Researcher: The target is a quorum-quenching N-acyl-homoserine lactonase.

Target sequence: MKMHFLAGGRLRMRRSVFVPGVGKEETIELPVHATLIRHRQGNVLFDTGCNPEAATDPEARWGGLAKVMTPIFDPEQTVVRQLAALGLEAGDIDVVICSHLHPDHCGCNQYFGRATILCHEAEVAAAKTDAAENQGYLKPEWDQPQGFQTFGAEHDVFGDGHIVLLPMPGHTPGMTVAHVSLRDSGTFVLASDAAPLQANIDAGVAPRNTWNMELAAAALARLKAFRDKGATIVSGHDEAQWQALRKGGEFYE

Starting minibinder: GSDNFTPDELRRVRQAAKSAVLAVFYSGDDPLRLIIHYADEGGLDPATQPEAVEEATRYYRELMALQ

Computed backbone of the complex, before any changes:
Amino acid sequence: MKMHFLAGGRLRMRRSVFVPGVGKEETIELPVHATLIRHRQGNVLFDTGCNPEAATDPEARWGGLAKVMTPIFDPEQTVVRQLAALGLEAGDIDVVICSHLHPDHCGCNQYFGRATILCHEAEVAAAKTDAAENQGYLKPEWDQPQGFQTFGAEHDVFGDGHIVLLPMPGHTPGMTVAHVSLRDSGTFVLASDAAPLQANIDAGVAPRNTWNMELAAAALARLKAFRDKGATIVSGHDEAQWQALRKGGEFYE
Amino acid sequence: GSDNFTPDELRRVRQAAKSAVLAVFYSGDDPLRLIIHYADEGGLDPATQPEAVEEATRYYRELMALQ
């Protein structure tokens, strides 16, 4: 099994969303990733990142959202283009796993028409409410013809224990992480926005953009326990970690 | 009421509220500050048109109360 971290966009937000006690005008730049896992039974993406239109026409794609979560990336830094650099087409992806359905994590789902799209049932339910936009959902990003295959508990993607989806609600109701067991590189937990920064794990404190703070803190404690046992926890948006990861054509195995 | 606005003004008022709904989860800001910001961007002057801010706030609350 080979795992590749791919560029999925880049965002600017207020740093005070993620770190308490900082000035409101201070900003932070956030990497966005999609993770390709090449498994014997099929190619898997964990998240699809931002749509390239968020970069080329942010007002058309995201409207007012672009003012508070600002795209600052080249459209080439999106998952379909990153796959092409590996010699893969969108049709080569068999499974897409949604950590959750916020715009910067599912923006390219629309291009994976042959894939099974997996998402936690509570996440799909939350995204479908009439008030979903106040919880960060933008219907055109997630509402694609493929629909979703849902799960309600732990889900072993191929039944061999190598890719196991773990519900960790908090950031959103159906927030899901992926526990990935590699032969040589060990255990990775792809945390997405269950732990947007490593500092969130260290402090046990969730960012302000959180659906349920108590559940998010419990998720962070669970992630810290995995890290204490030797797993690598991959944060959703940590720049220092992103810079140190193998990316693109480089992989973990 | 909506009788106090031209169709274009009402559209801009409602768009300001919709933009604030989209932004609130990601900004961590007070909703009133977001509404004022988007009203101003929409060409409604919050300082001289307080009724526009009031209607945008009323519509924002209506949108937030759905489900």

Modeller: All structures and outcomes here are computed predictions, with no binding measurements behind them.

Researcher: The first trial puts glutamine in place of the binder's Phe25, which lies against the target's His102, Gln135, Gly136, His171, Asn209 and Thr210. What happens?

Modeller: It is expected to reduce affinity sharply, and no reliable complex emerges. A polar amide probably cannot replace the ring's broad nonpolar surface.

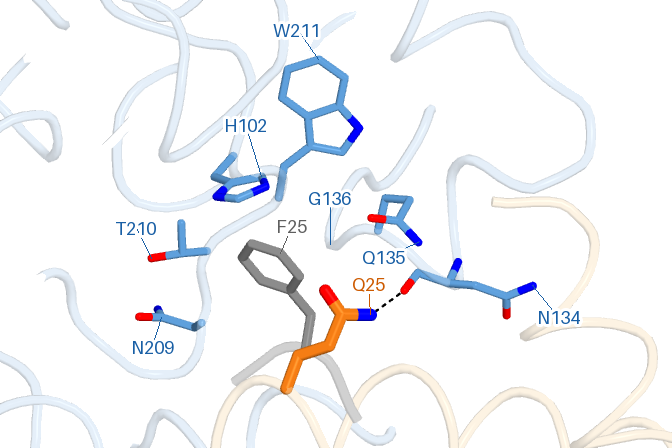
Glutamine in place of Phe25 near the target's His102, Gln135 and Asn209, with the old side chain gray, the new orange and target residues blue. In every panel, a dashed line is a polar contact in that particular model; the text goes by what most predictions agree on, which may be fewer bonds.

Researcher: And leucine in place of the same Phe25?

Modeller: This is also expected to be a much weaker binder, with an uncertain pose. Hydrophobicity alone seems insufficient without the ring's size and flatness. The starting design remains the template for further substitutions.

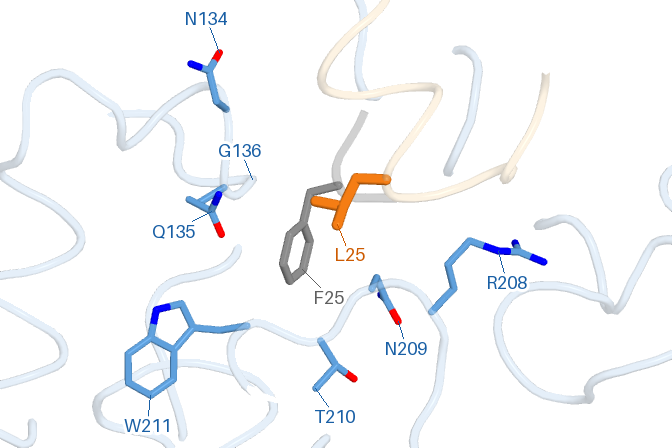
Leucine in place of Phe25, near the target's Gln135, Asn209 and Thr210.

Researcher: Next come tryptophan in place of Ala23, tyrosine in place of Phe25 and alanine in place of Tyr26. Ala23 touches the target's Val68. Tyr26 meets the target's Met13, Leu65, Met69 and Gly136, hydrogen-bonding to the Gly136 backbone.

Modeller: Together they are expected to reduce affinity greatly, leaving no dependable placement. Crowding at 23, an added hydroxyl at 25 or the missing ring at 26 could each contribute.

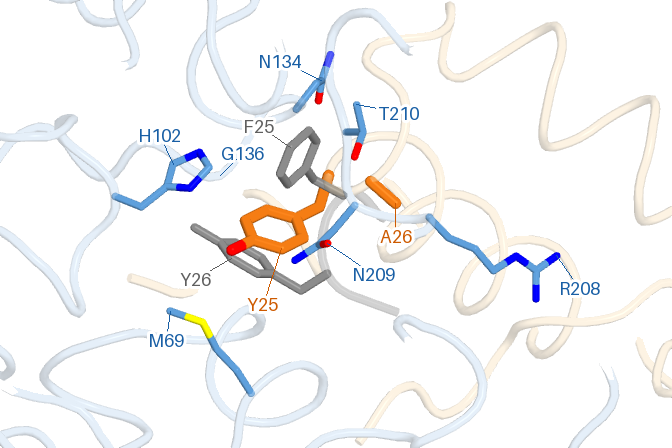
Tyrosine in place of Phe25 and alanine in place of Tyr26, near the target's Met69, His102 and Asn209.

Researcher: What about arginine in place of Val21, which rests against the target's Glu133 and Asn134?

Modeller: Expect a far weaker binder, with no settled pose. Although arginine could in principle pair with that glutamate, the space may suit only a compact side chain.

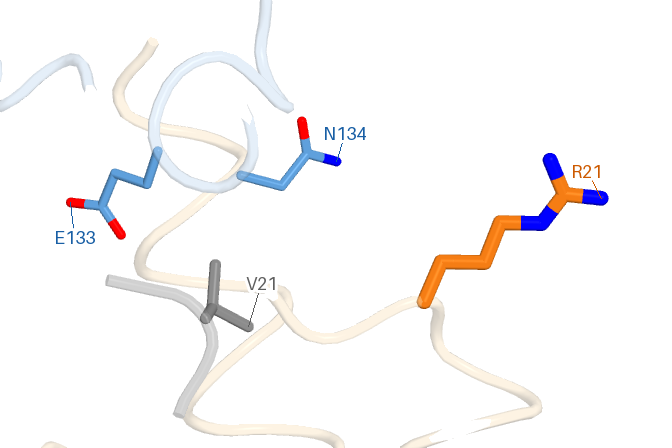
Arginine in place of Val21, overlaid on the template's pose beside the target's Glu133 and Asn134.

Researcher: Now tyrosine in place of Leu22, lysine in place of Glu41 and histidine in place of Gln67. On the target, Leu22 touches Leu65 and Glu133, Glu41 forms a salt bridge with Lys67, and the binder's Gln67 grazes Asp130 and Ala131.

Modeller: The set is expected to reduce affinity steeply, and the docking becomes uncertain. Lysine may repel the target's Lys67, and tyrosine may be too bulky, but their effects cannot be separated.

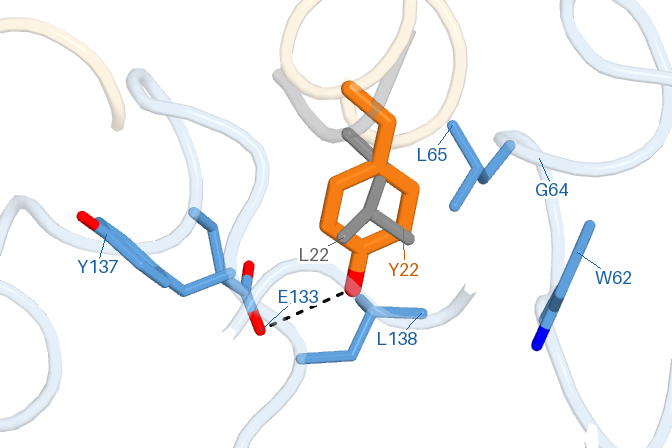
Tyrosine in place of Leu22, near the target's Leu65, Glu133 and Tyr137.

Researcher: Suppose lysine goes in place of Tyr26, the ring beside the target's Met13, Leu65 and Met69?

Modeller: That is expected to be a much weaker binder, lacking a credible pose. Burying a charge among those nonpolar residues is probably costly.

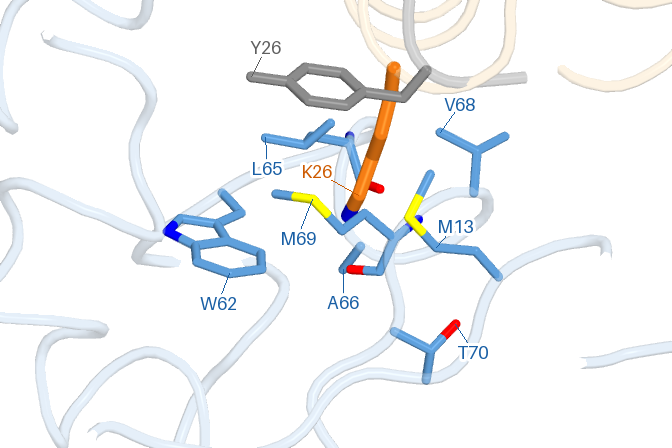
Lysine in place of Tyr26, overlaid on the template's pose near the target's Met13, Leu65 and Met69.

Researcher: Take alanine in place of Ser27, lysine in place of Arg33 and isoleucine in place of Leu66. Ser27 touches the target's Val68, Arg33 sits near the target's similarly charged Arg14 and Lys24, and Leu66 brushes its Asp130 and Ala131.

Modeller: These are expected to reduce affinity, and the binder's placement is unclear. Lysine retains the potentially repulsive charge, but the old contacts do not explain the decline.

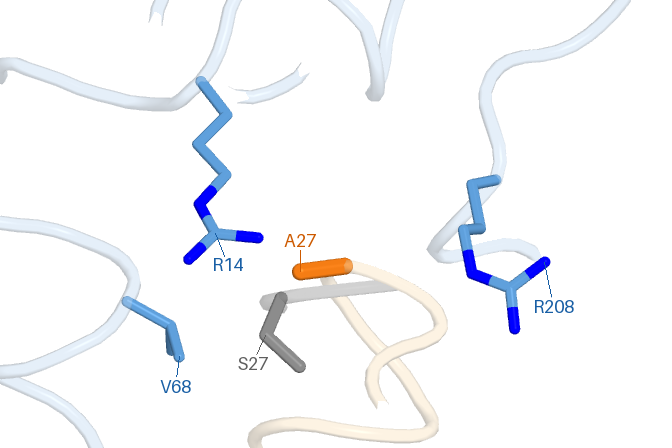
Alanine in place of Ser27, near the target's Arg14, Val68 and Arg208.

Researcher: How about phenylalanine in place of Tyr38, and arginine in place of both Tyr59 and Gln67? Tyr38 lies against the target's Gly64 and Lys67, hydrogen-bonding to the Gly64 backbone. Tyr59 has no lasting target contact, and Gln67 only a faint one.

Modeller: This is expected to be a stronger binder and becomes the template. Phe38 keeps the packing, so the hydroxyl looks dispensable. Arg59 stays clear of the target, while the binder's Arg67 makes a backbone-to-backbone hydrogen bond with the target's Asp130, against which the binder's Leu66 now settles. A better-seated tail may help, though no substitution is isolated.

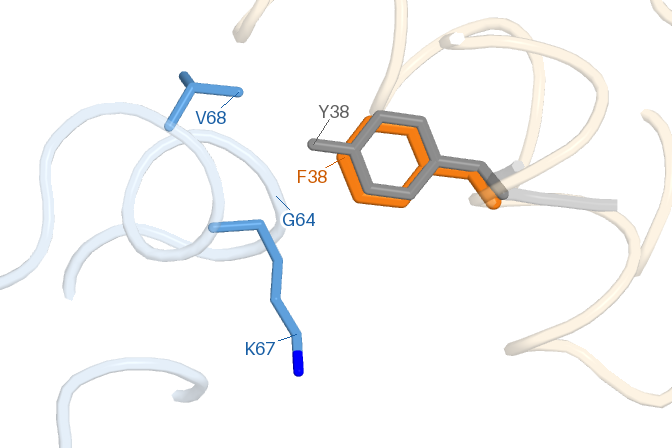
Phenylalanine in place of Tyr38, beside the target's Gly64, Lys67 and Val68.

Researcher: On that template, consider lysine in place of Tyr26, with glutamine in place of both Phe38 and Glu41. Tyr26 covers the target's nonpolar patch, and the other two engage its Lys67.

Modeller: A much weaker binder is expected, without a trustworthy pose. Lys26 was already damaging alone; losing Phe38's ring and Glu41's charge may add to that.

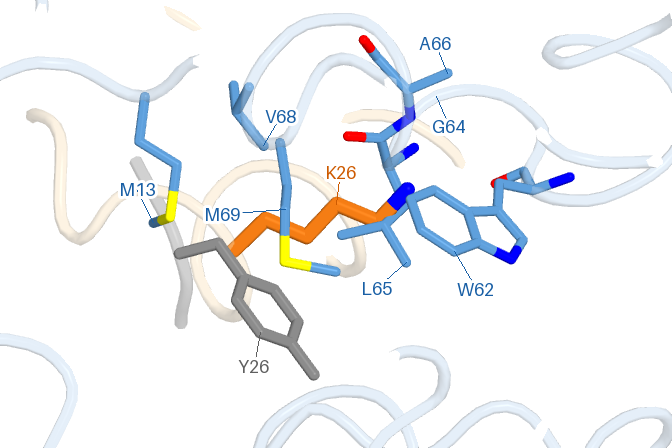
Lysine in place of Tyr26, overlaid on the template's pose near the target's Met13, Leu65 and Val68.

Researcher: Then glutamate in place of Tyr26, aspartate in place of Glu41 and phenylalanine in place of Leu66? The old residues meet the target's nonpolar patch, Lys67 and Asp130, respectively.

Modeller: The combination is expected to reduce affinity severely, with no convincing complex. The patch probably dislikes either charge, although aspartate's shorter reach and the bulkier tail could also matter.

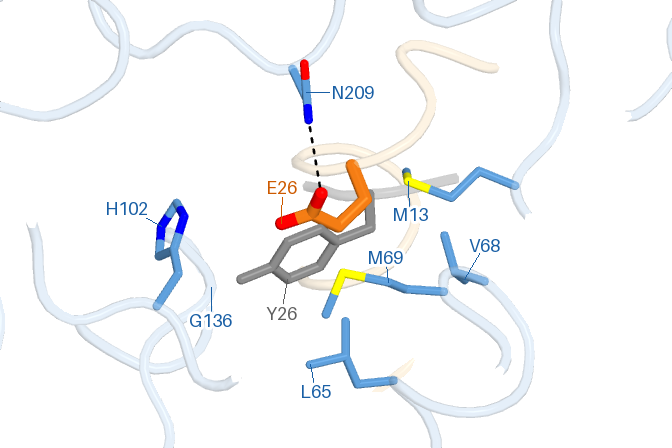
Glutamate in place of Tyr26, near the target's Met13, Leu65 and Met69.

Researcher: What of leucine in place of Ala39, in the second helix, with no steady target contact?

Modeller: It is expected to enhance affinity and joins the template. Leu39 does not engage the target either, but the binder's Leu22 gains the target's Gly136, and its His37 gains the target's Lys67. The binder's Phe25 loses the target's His171 and Thr210, and its Gly28 loses a backbone hydrogen bond to the target's Arg208. Leucine may act indirectly, through packing between the binder's helices.

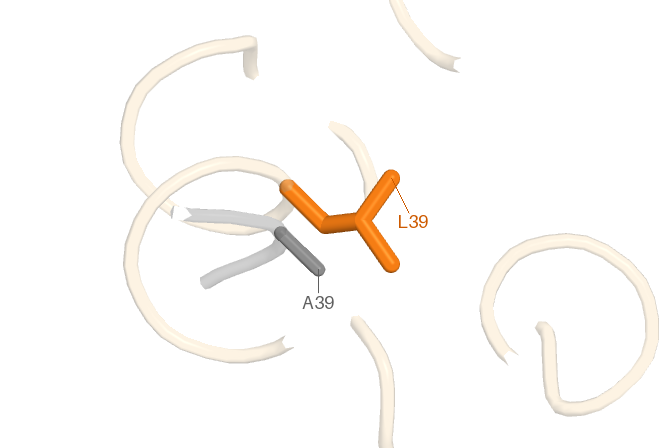
Leucine in place of Ala39, with no target residue close enough to draw.

Researcher: And isoleucine in place of Leu34, which only skims the target's Lys67 and Val68?

Modeller: That is expected to be a far weaker binder. Ile34 makes no steady target contact. The binder's Lys18 loses a salt bridge to the target's Glu133, and its His37 leaves the target's Lys67, though Phe25 regains its lost contacts. Isoleucine's branching near the backbone may disturb helix packing; the contacts alone hardly explain so large an effect.

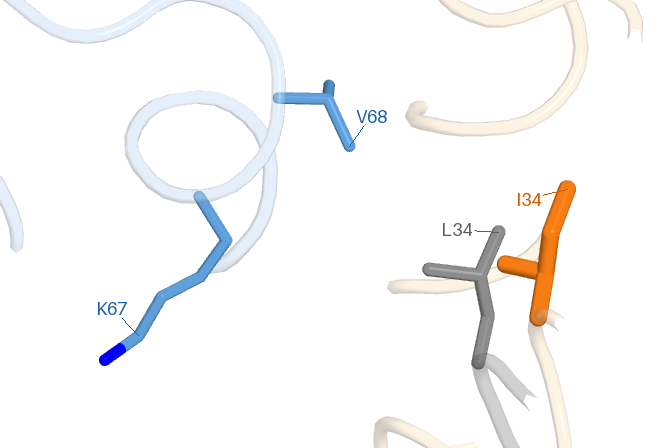
Isoleucine in place of Leu34, near the target's Lys67 and Val68.

Researcher: Next are isoleucine in place of Val21, alanine in place of Leu22 and methionine in place of Leu63. On the target, Val21 touches Glu133 and Asn134, Leu22 touches Leu65 and Gly136, and Leu63 grazes Asn134.

Modeller: They are expected to reduce affinity substantially. Ile21 keeps valine's partners, but Ala22 scarcely reaches the target and Met63 has no stable contact. The binder's Lys18 salt bridge also goes. A gap at 22 is a plausible cause, though not an isolated one.

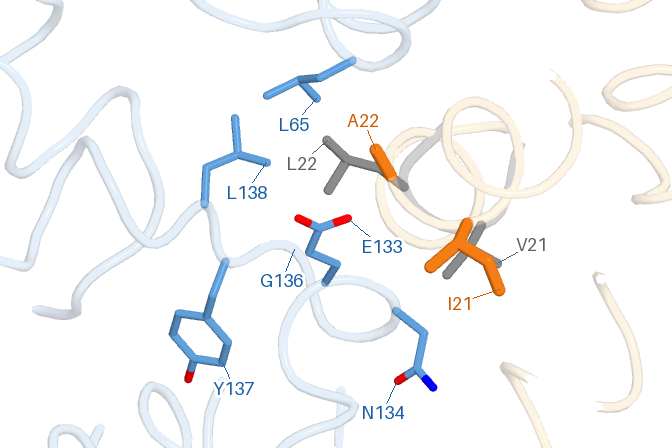
Alanine in place of Leu22 and isoleucine in place of Val21, near the target's Leu65, Glu133 and Asn134.

Researcher: What about asparagine in place of Ala23, methionine in place of Leu34 and isoleucine in place of Leu66? Ala23 touches the target's Val68, Leu34 skims it and Lys67, and Leu66 rests on the target's Asp130 and Ala131.

Modeller: Expect a much weaker binder, with its pose unresolved. Polar asparagine may sit poorly against valine, but either leucine replacement could contribute.

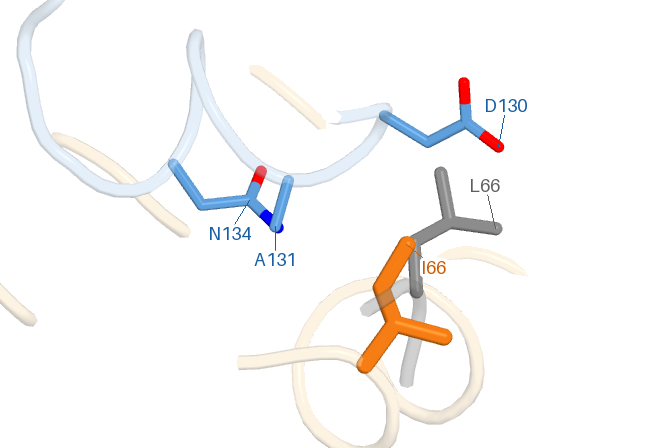
Isoleucine in place of Leu66, near the target's Asp130, Ala131 and Asn134.

Researcher: Now leucine alone in place of Val21, beside the target's Glu133 and Asn134?

Modeller: It is expected to reduce affinity. Leu21 keeps both partners, and the binder's Tyr26 gains a hydrogen bond to the target's His102. However, the binder's Lys18, Met64 and Leu66 lose the target's Glu133, Asn134 and Asp130, respectively. The larger side chain may nudge that stretch away.

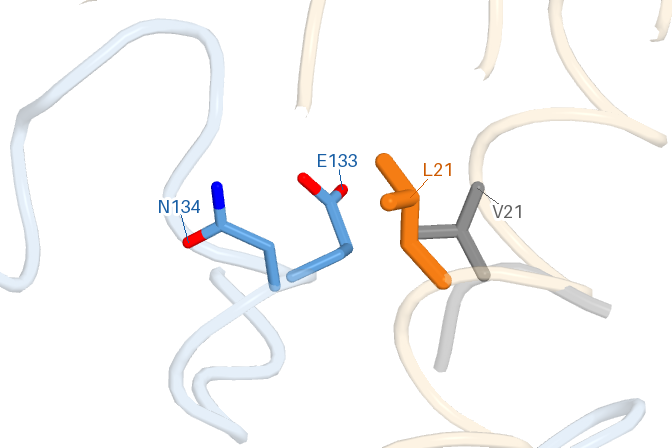
Leucine in place of Val21, beside the target's Glu133 and Asn134.

Researcher: Suppose leucine in place of Val21 comes with phenylalanine in place of both Tyr26, on the nonpolar patch, and Met64, which touches the target's Asn134?

Modeller: A weaker binder than the template is expected. Leu21 retains only the target's Asn134, which Phe64 also touches and hydrogen-bonds through its backbone. Phe26 still covers the patch, suggesting a ring preserves the pose, but loses the hydrogen bond to the target's Gly136. Leu21 could account for the decline by itself.

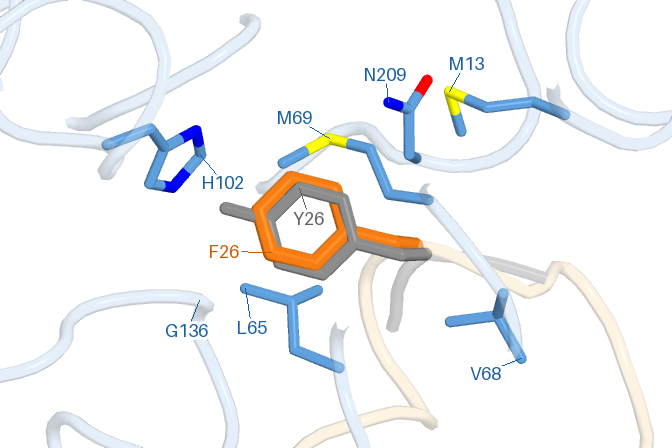
Phenylalanine in place of Tyr26, near the target's Met13, Leu65, Met69 and His102.

Researcher: Consider aspartate in place of Ser19, glutamine in place of Ser27 and glutamate in place of Arg33. Ser19 brushes the target's Gly64, Ser27 touches its Val68, and Arg33 lies near its Arg14.

Modeller: These are expected to enhance affinity, giving a new template. Asp19 forms a salt bridge with the target's Lys67. Gln27 reaches the target's Arg14 as well as Val68, with a backbone hydrogen bond to its Arg208. Glu33 makes no steady contact but removes a like-charge pairing. Better matching to this positive surface probably helps, though the credit cannot be divided.

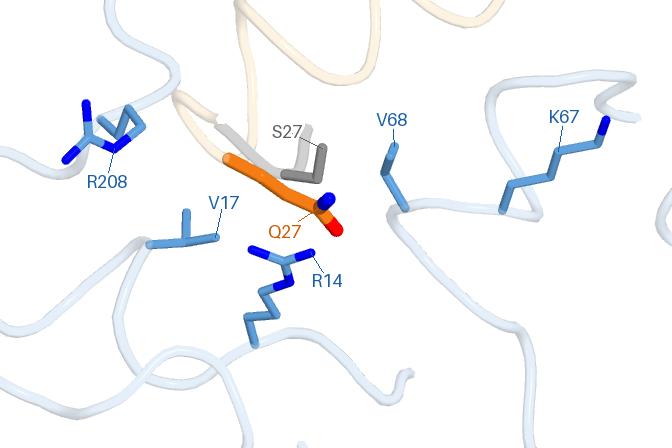
Glutamine in place of Ser27, near the target's Arg14, Val68 and Arg208.

Researcher: And alanine in place of Leu66, which rests on the target's Asp130 and Ala131?

Modeller: That is expected to be a weaker binder. Ala66 only grazes the target's Ala131, probably because it is too short to seat the tail, so leucine stays.

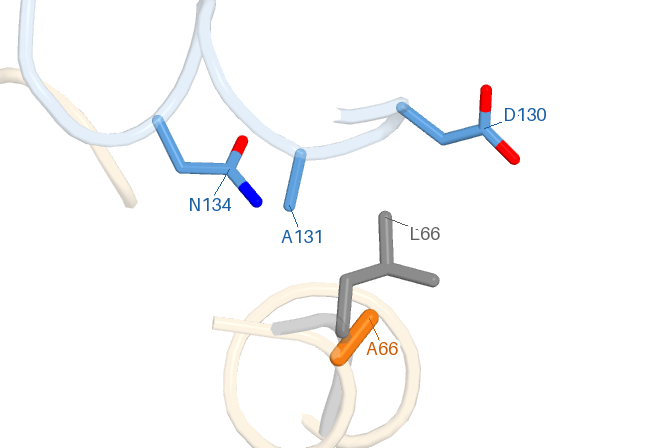
Alanine in place of Leu66, near the target's Asp130, Ala131 and Asn134.

Researcher: Which design is best overall?

Modeller: The one carrying Asp19, Gln27, Glu33, Phe38, Leu39, Arg59 and Arg67. It is expected to be a much stronger binder than the start, with a confidently predicted interface.

Final sequence: GSDNFTPDELRRVRQAAKDAVLAVFYQGDDPLELIIHFLDEGGLDPATQPEAVEEATRRYRELMALR

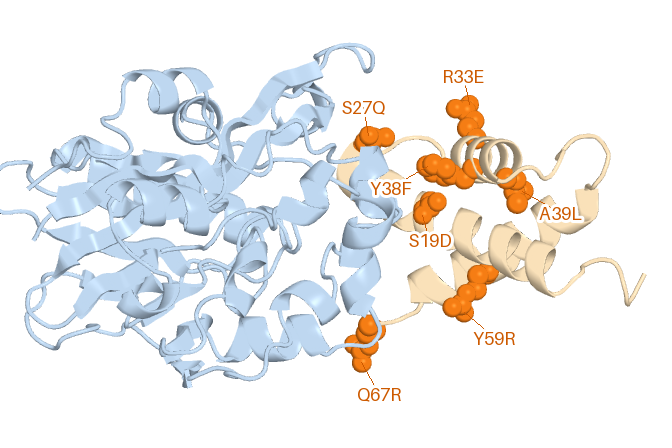
The final complex, with the target pale blue, the binder pale orange and side chains that differ from the start as orange spheres.

Researcher: What does this target want from a binder?

Modeller: The predictions favor a first helix with two aromatic anchors: Phe25 against the target's Gln135, Asn209 and Thr210, and Tyr26 against its Met13, Leu65 and Val68. Beside them, the binder needs compact Val21 at the target's Asn134 and medium-sized Leu22 at its Leu65.

Around that core, they favor complementary charges: the binder's Asp19 and Glu41 with the target's Lys67, its Asp29 with the target's Arg14 and Lys24, and its Lys18 with the target's Glu133. The binder's Gln27 and Phe38 add packing, Leu66 seats the tail, and Leu34 and Leu39 seem to help indirectly.

They argue against losing either anchor ring, placing a charge at 26, enlarging 21 or shortening 66. Less certainly, they discourage resizing 22 or 23, and putting positive residues opposite the target's arginines and lysines.